A binder at this site on ClpS, the ATP-dependent Clp protease adaptor from Bacteroidota, faces a mixed chemical problem. Aromatic and aliphatic side chains lie among carboxylates, amides and histidines on a largely helical surface, and covering the nonpolar groups risks stripping water from their polar neighbours.

Target sequence: MFIDQKTEGEVREEVISTTKDIKDLILFNDDVHTFDFVIKSLMRICSHSAEQAEQSAYIVHNNGKCTVKHGEVSKIKPMCKALTDQGLTAEVK

Starting nanobody: QVQLVESGGGLVQAGGSLRLSCAASGSISNFFAMGWYRQAPGKQRELVATIFSSGSTIYADSVKGRFTISRDNAKNTVYLQMNSLKPEDTAVYYCRHLDKDSRSNFDYWGQGTQVTVSS

This is the structural model for those sequences.
Amino acid sequence: MFIDQKTEGEVREEVISTTKDIKDLILFNDDVHTFDFVIKSLMRICSHSAEQAEQSAYIVHNNGKCTVKHGEVSKIKPMCKALTDQGLTAEVK
Amino acid sequence: QVQLVESGGGLVQAGGSLRLSCAASGSISNFFAMGWYRQAPGKQRELVATIFSSGSTIYADSVKGRFTISRDNAKNTVYLQMNSLKPEDTAVYYCRHLDKDSRSNFDYWGQGTQVTVSS
């Protein structure tokens, strides 16, 4: 019995949604939050390693913005809200 | 509140080596990043290398494999070992310190040290 045959009808909706809903989560610089706060927020909310969070905070500081996650809108939209709830400036694009 | 003093610059022939030092003093707290930037005449200041408090490093593509950044935490000093120097490395090299607890306006810079690479 193939799981593939059953999943085509039910997964079709999810596959279409997944392929259409890939976006970037972008963090923008501000003059309010410390590097430590941004790093901890990225590790907690976006599941960054310490190294990822350090590099992202550095890029945001130097360049004004950084993509911090790439993936399904359904998964990164809650991350965006969690970041903005912390007072950080973030967008899904 | 943090003062940075660079040393070790000078004149060197192409293919040679130099070691820059940057000693931090003053109200030293948890650093986020320390590193080196350089500015050649008529050009914008550019990243050379950065070391993070975690020990992670990043390098500009133009110096990878030739330059090595390191830190002595006991001395609050960052080093840049520059090998296989080229005339294009000629610039004023600036030390930078970013405080982990600071807002963006606590960027500290050294006075700069000249590195001149003759052909």

All structures and effects on binding described here come from computation rather than measurement. Residues are numbered sequentially along each chain, not by an antibody scheme. Every swap is made in the binder, on the best design so far, called the current lead.

## Trial 1: Positions 32 and 102

The swaps are phenylalanine 32 to methionine in CDR1 and serine 102 to glycine in CDR3. Phe32 rests against target Phe35, Ile39, Glu54 and Tyr58, while Ser102 only grazes the surface. What the pair produces is weaker predicted binding. Met32 misses target Tyr58, and binder Lys100 loses a backbone hydrogen bond to target Asp36. Either the missing ring or a looser loop could be responsible.

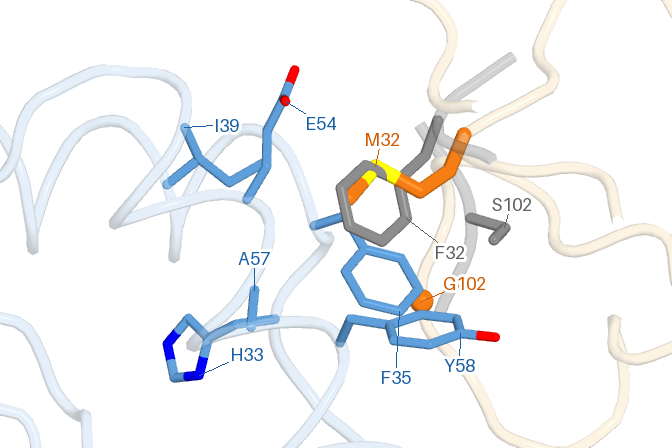
Phenylalanine 32 to methionine and serine 102 to glycine near target Phe35 and Tyr58, with old side chains gray, new ones orange and target residues blue. Throughout, dashed lines are the polar contacts of just the one model drawn; some don't hold up in repeat predictions, and the text doesn't count them.

## Trial 2: Positions 99 and 100

CDR3 receives aspartate 99 to glutamate and lysine 100 to glutamine. Asp99 brushes target Phe35, and Lys100 bonds backbone to backbone with target Phe35 and Asp36. The variant's modelled engagement intensifies, and it becomes the current lead. Glu99 stays peripheral, but Gln100 hydrogen-bonds to both the backbone and side chain of Asp36, and binder Asp101 no longer sits near that like charge. Both effects plausibly help.

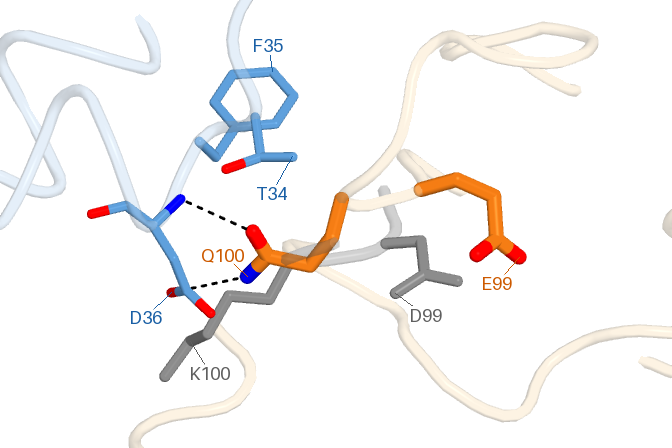
Lysine 100 to glutamine and aspartate 99 to glutamate beside target Phe35 and Asp36.

## Trial 3: Positions 50, 96 and 99

This trial combines threonine 50 to serine in CDR2 with arginine 96 to proline and glutamate 99 to leucine in CDR3. Thr50 and Arg96 hydrogen-bond to target Tyr58 and Asn62 respectively, and Glu99 skims target Phe35. The swaps are predicted to make the binder far inferior to the current lead. No reliable pose emerges to explain this, although proline may distort the base of CDR3.

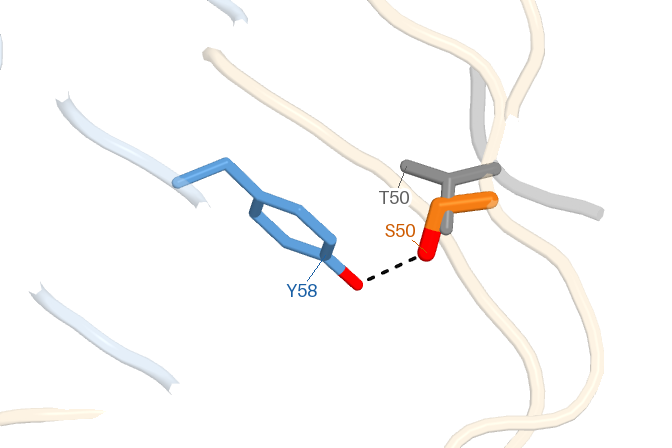
Threonine 50 to serine beside target Tyr58.

## Trial 4: Positions 50, 52 and 54

CDR2 takes threonine 50 to valine, phenylalanine 52 to alanine and serine 54 to tyrosine. Thr50 bonds to target Tyr58, Ser54 bonds to target Glu54, and Phe52 lies against both. The computed result is much weaker binding. The variant cannot be placed with confidence, perhaps because it sacrifices small hydrogen-bonding groups and a packing ring together.

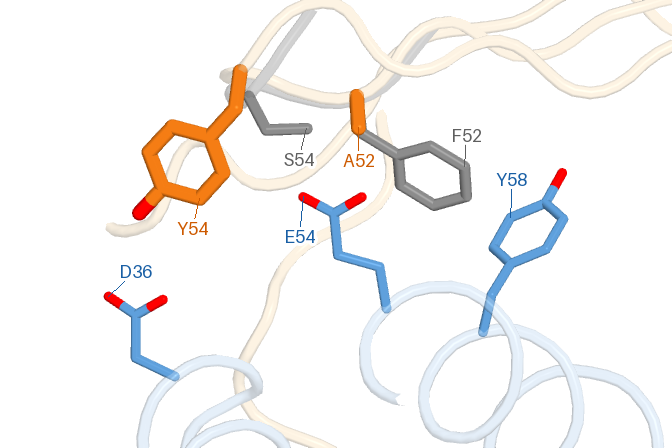
Serine 54 to tyrosine and phenylalanine 52 to alanine, laid onto the earlier pose near target Glu54 and Tyr58.

## Trial 5: Positions 99 and 107

Glutamate 99 to aspartate accompanies aspartate 107 to leucine in CDR3. Glu99 hardly meets the target, whereas Asp107 hydrogen-bonds to target His61. Predicted engagement fades sharply. Asp99 remains marginal and Leu107 finds no stable partner, so the lost histidine bond is a likely cause, though it is not tested alone.

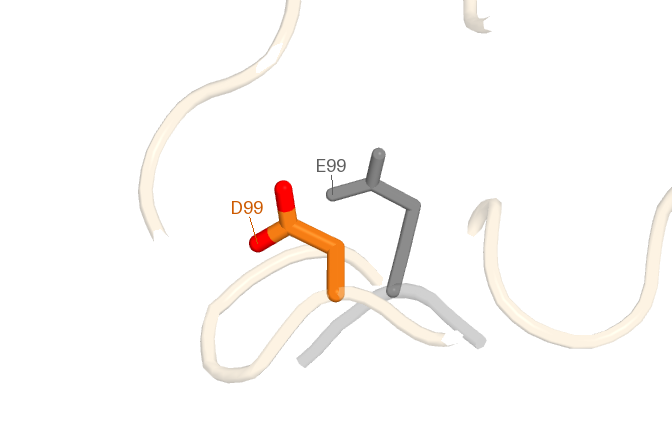
Glutamate 99 to aspartate, with no target residue near enough to draw.

## Trial 6: Positions 53 and 104

Serine 53 to lysine in CDR2 and serine 104 to glycine in CDR3 replace residues that lack a lasting target contact. The swaps make the binder superior in predicted binding, and both are carried forward. Lys53 forms a salt bridge with target Asp36, binder Asn30 gains a hydrogen bond to the same residue, and Gly104 grazes target Thr34. Charge complementarity probably contributes.

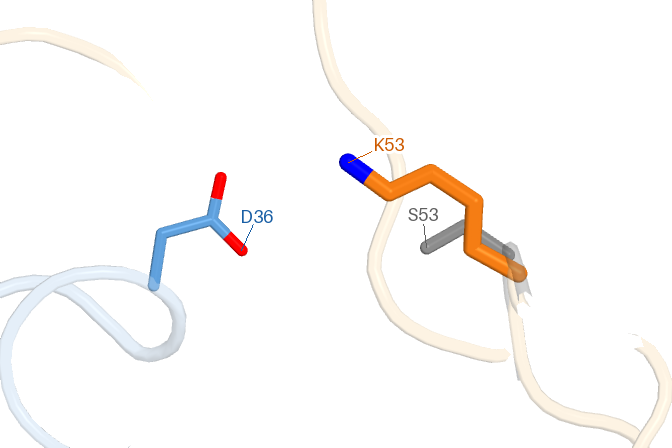
Serine 53 to lysine beside target Asp36.

## Trial 7: Positions 98 and 107

The CDR3 swaps are leucine 98 to valine and aspartate 107 to asparagine. Leu98 nestles against target Phe35, Tyr58 and His61, and Asp107 bonds to that histidine. What they produce is far weaker modelled binding. Asn107 keeps the bond, but Val98 reaches only Phe35, and the salt bridge to target Asp36 disappears. Valine seems too short to span the rings, and losing the charge at 107 may also matter.

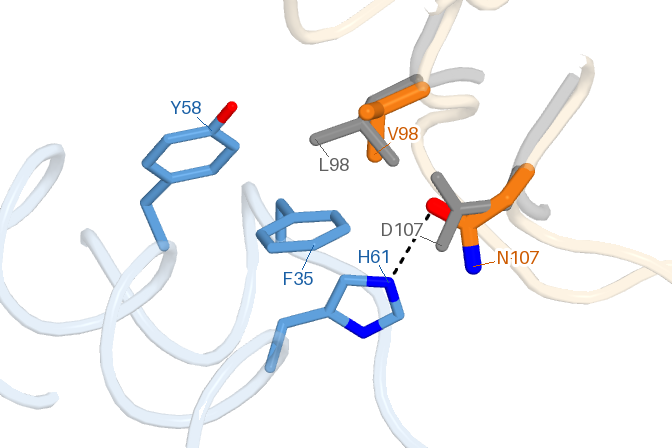
Leucine 98 to valine and aspartate 107 to asparagine near target Phe35, Tyr58 and His61.

## Trial 8: Positions 30 and 32

CDR1 receives asparagine 30 to leucine and phenylalanine 32 to methionine. Asn30 bonds to target Asp36, and Phe32 spans target Phe35, Ile39, Glu54 and Tyr58. The variant's engagement is expected to fade. Leu30 holds no contact and Met32 retains only Phe35, suggesting that a flexible chain covers this patch less well than a broad ring.

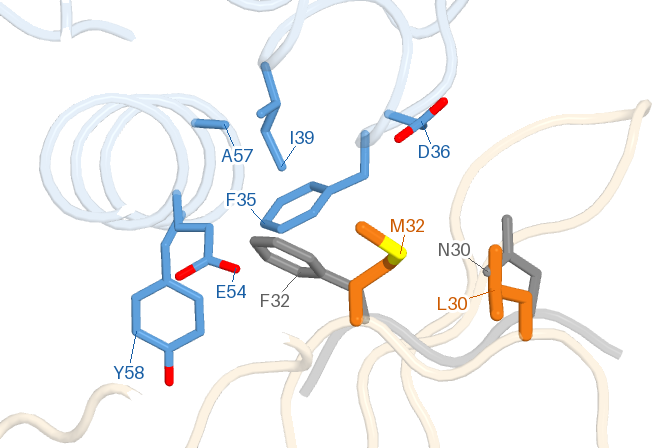
Phenylalanine 32 to methionine and asparagine 30 to leucine near target Phe35, Asp36 and Tyr58.

## Trial 9: Positions 32 and 98

Phenylalanine 32 to leucine and leucine 98 to isoleucine alter residues that both press on target Phe35 and Tyr58. In predicted binding, the variant falls far below the current lead. Ile98 keeps its partners, but Leu32 loses target Ile39 and Glu54, and binder Gln100 loses its bonds to target Asp36. Hydrophobicity apparently needs a matching shape.

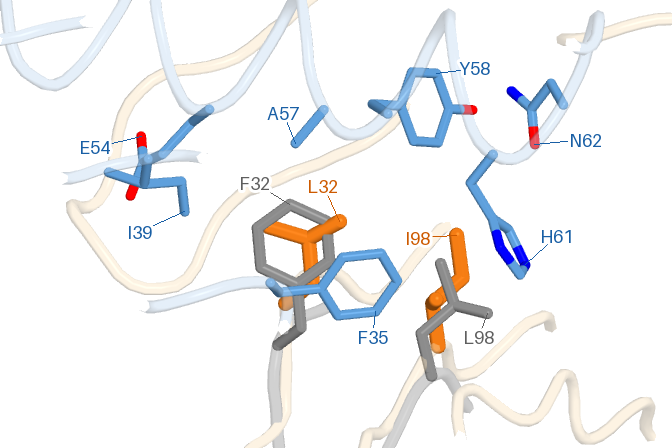
Phenylalanine 32 to leucine and leucine 98 to isoleucine near target Phe35, Ile39 and Tyr58.

## Trial 10: Positions 32 and 105

Phenylalanine 32 to methionine, at the aromatic patch, now comes with asparagine 105 to serine in CDR3. Asn105 bonds to the backbone of target His33 and Phe35 and leans on target Thr34. The pair yields much weaker computed binding. The pose is too uncertain to assign contacts, but serine may fall short of the backbone that the amide reaches.

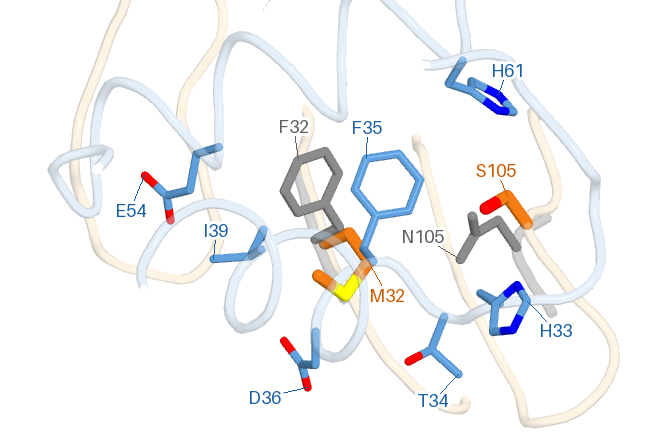
Phenylalanine 32 to methionine and asparagine 105 to serine near target His33, Thr34 and Phe35.

## Trial 11: Positions 103 and 104

Arginine 103 to lysine and glycine 104 to serine change CDR3 residues that lightly touch target Asp31 and Thr34 respectively. Modelled engagement remains about steady, and the current lead stays. Both new residues sit at the fringe, which probably explains the tolerance. Binder Lys53 loses its salt bridge, perhaps offset by added CDR2 contacts with target Glu51, Glu54 and Gln55.

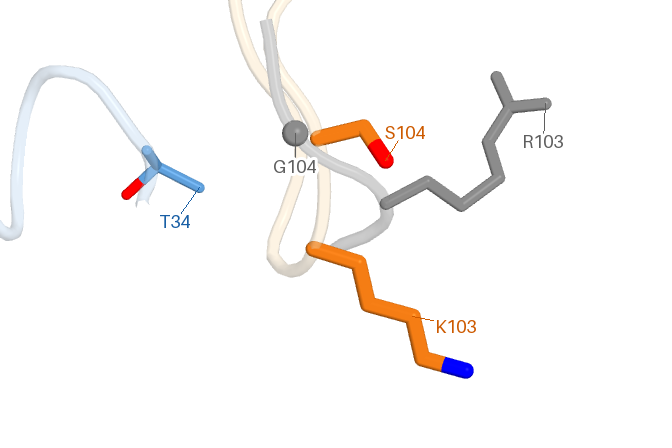
Arginine 103 to lysine and glycine 104 to serine beside target Thr34.

## Trial 12: Positions 58 and 104

Isoleucine 58 to threonine in CDR2 joins glycine 104 to serine. Binder Ile58 covers target Gln55 and Tyr58, while Gly104 skims target Thr34. The swaps are predicted to leave the binder far inferior. Thr58 merely brushes Gln55, Ser104 has no steady partner, and binder Asn30 and Lys53 release target Asp36. Since Ser104 is tolerated in the previous trial, lost nonpolar cover on Tyr58 is the likelier cause.

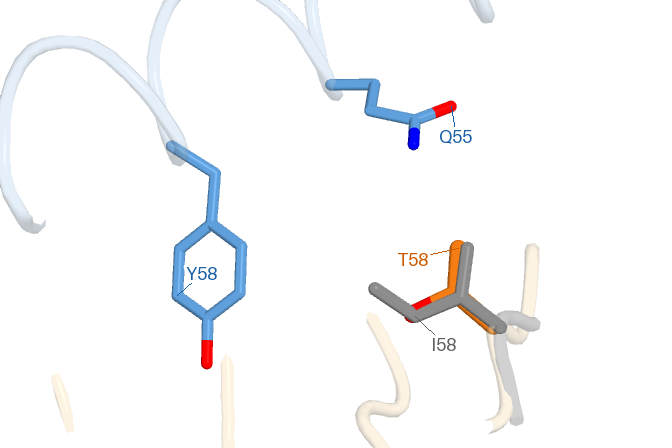
Isoleucine 58 to threonine beside target Gln55 and Tyr58.

## Trial 13: Positions 53, 100 and 106

The swaps are lysine 53 to serine, glutamine 100 to tyrosine and phenylalanine 106 to serine. Lys53 and Gln100 both hold target Asp36, while Phe106 in CDR3 has no regular contact. What they produce is far weaker predicted binding. Tyr100 bonds to Asp36 and meets target Ile39, and Ser106 grazes target Phe35. However, the salt bridge is gone and binder Asn105 loses its bond to target His33, losses that may outweigh the gains.

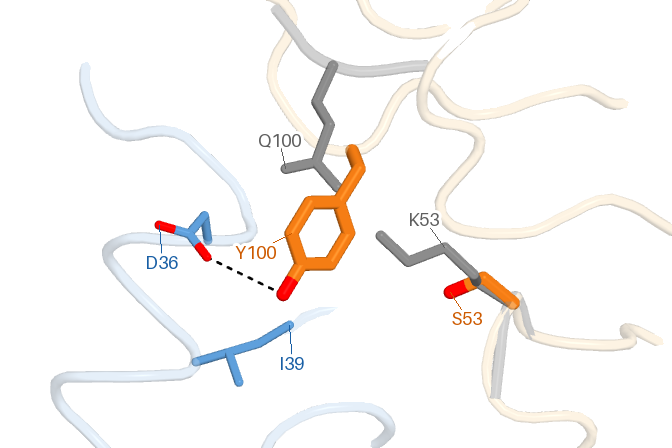
Glutamine 100 to tyrosine and lysine 53 to serine near target Asp36 and Ile39, with the old binder laid onto the new pose.

## Trial 14: Positions 53, 100 and 104

The swaps are lysine 53 to arginine, glutamine 100 to tyrosine and glycine 104 to serine. Lys53 and Gln100 hold target Asp36, and Gly104 brushes target Thr34. Predicted engagement intensifies, making this the current lead. Arg53 keeps the salt bridge, Tyr100 lies against target Phe35 and Asp36, and Ser104 stays marginal. Binder Ser54 and Ser56 add hydrogen bonds to target Glu54. The contrast with the previous trial suggests that a cation at 53 matters, although no swap is isolated.

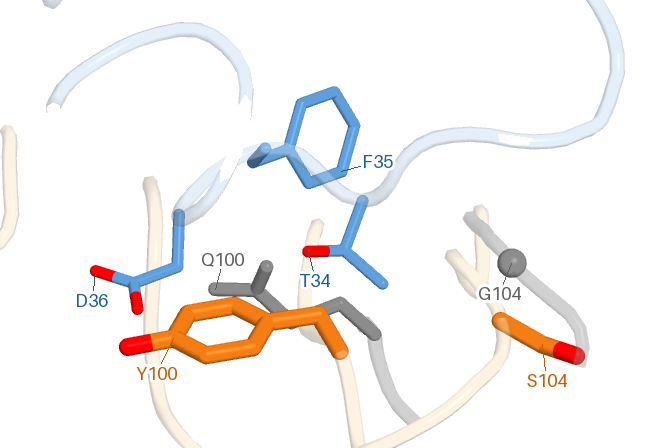
Glutamine 100 to tyrosine and glycine 104 to serine near target Thr34, Phe35 and Asp36.

## Trial 15: Positions 32, 52 and 98

Phenylalanine 32 to arginine, phenylalanine 52 to leucine and leucine 98 to tyrosine all change residues surrounding target Tyr58. The binder is computed to be far inferior to the current lead. Leu52 still meets Tyr58 and Tyr98 bonds to target His61, but Arg32 finds no lasting contact and binder Thr50 loses its bond to Tyr58. A charged group probably suits the largely nonpolar patch poorly.

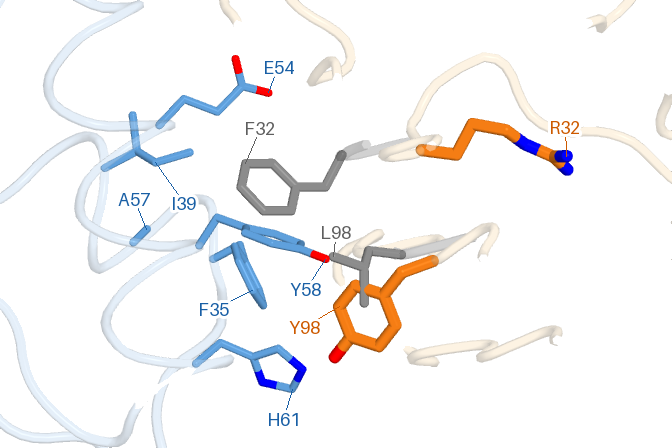
Leucine 98 to tyrosine and phenylalanine 32 to arginine near target Phe35, Tyr58 and His61.

## Trial 16: Positions 96 and 98

Arginine 96 to histidine accompanies leucine 98 to isoleucine. Arg96 bonds to target Asn62, and Leu98 touches target Phe35, Tyr58 and His61. The pair produces much weaker modelled binding. His96 scarcely reaches Asn62 and Ile98 loses His61, so shorter reach and altered branching may both be costly.

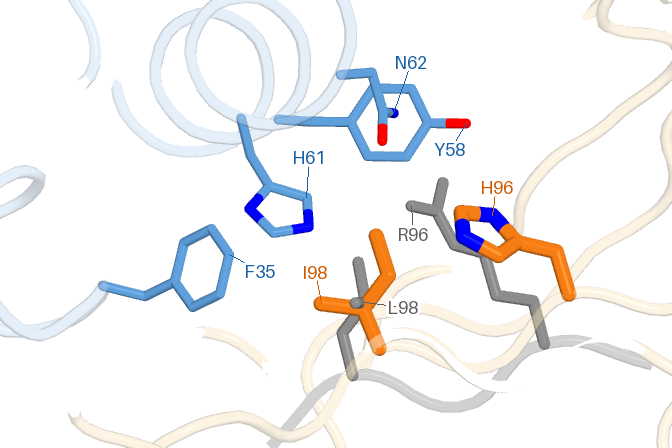
Leucine 98 to isoleucine and arginine 96 to histidine near target His61 and Asn62.

## Trial 17: Positions 32 and 100

Phenylalanine 32 to valine comes with tyrosine 100 to leucine. Phe32 spans the patch from target Phe35 to Tyr58, and Tyr100 covers target Phe35 and Asp36. Engagement is expected to fade greatly. Leu100 keeps those partners, but Val32 touches only Phe35, and binder Asn105 loses its packing. Valine probably leaves the patch underfilled.

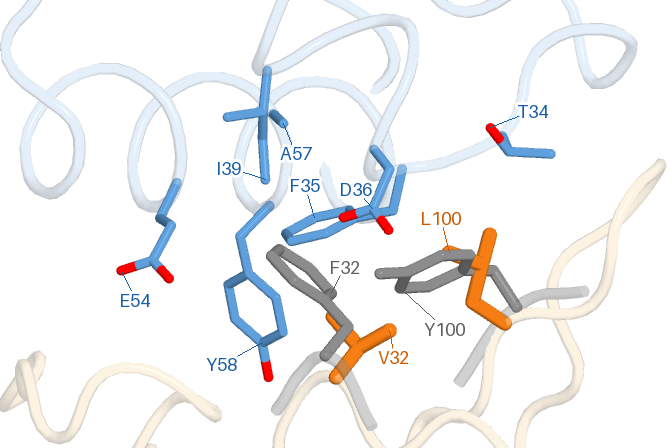
Phenylalanine 32 to valine and tyrosine 100 to leucine near target Phe35, Asp36 and Tyr58.

## The resulting design

The best design is that of trial 14, predicted to bind far better than the start. Its net swaps are serine 53 to arginine, aspartate 99 to glutamate and lysine 100 to tyrosine.

Final sequence: QVQLVESGGGLVQAGGSLRLSCAASGSISNFFAMGWYRQAPGKQRELVATIFRSGSTIYADSVKGRFTISRDNAKNTVYLQMNSLKPEDTAVYYCRHLEYDSRSNFDYWGQGTQVTVSS

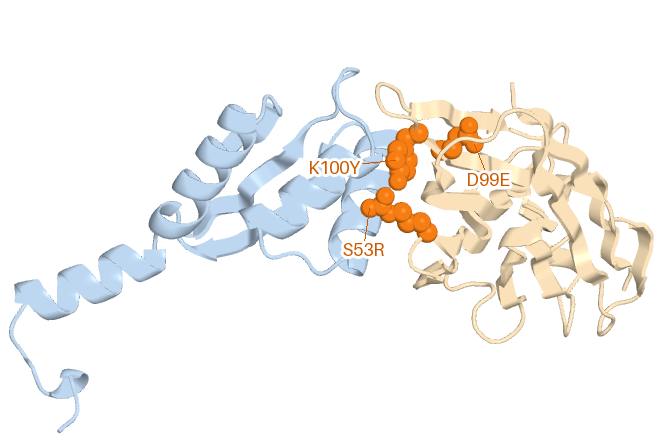
The final complex, with the target pale blue, the binder pale orange and side chains that differ from the start as orange spheres.

Because the swaps come in groups, preferences at single positions are inferences. The predictions favor a closely fitted nonpolar core around target Phe35 and Tyr58, built from binder Phe32, Phe52, Ile58 and Leu98. Around it they favor hydrogen-bonding side chains of suitable reach: binder Tyr37 and Thr50 for target Tyr58, Ser54 and Ser56 for target Glu54, Arg96 for target Asn62, Asp107 for target His61, and Asn105 for the target backbone. Target Asp36 appears best served by lysine or arginine at binder position 53, with glutamine or tyrosine at 100.

Binder positions 103 and 104 seem to tolerate conservative change. The predictions argue against shrinking, rebranching or charging the core side chains, and against shortening the polar ones that anchor its rim.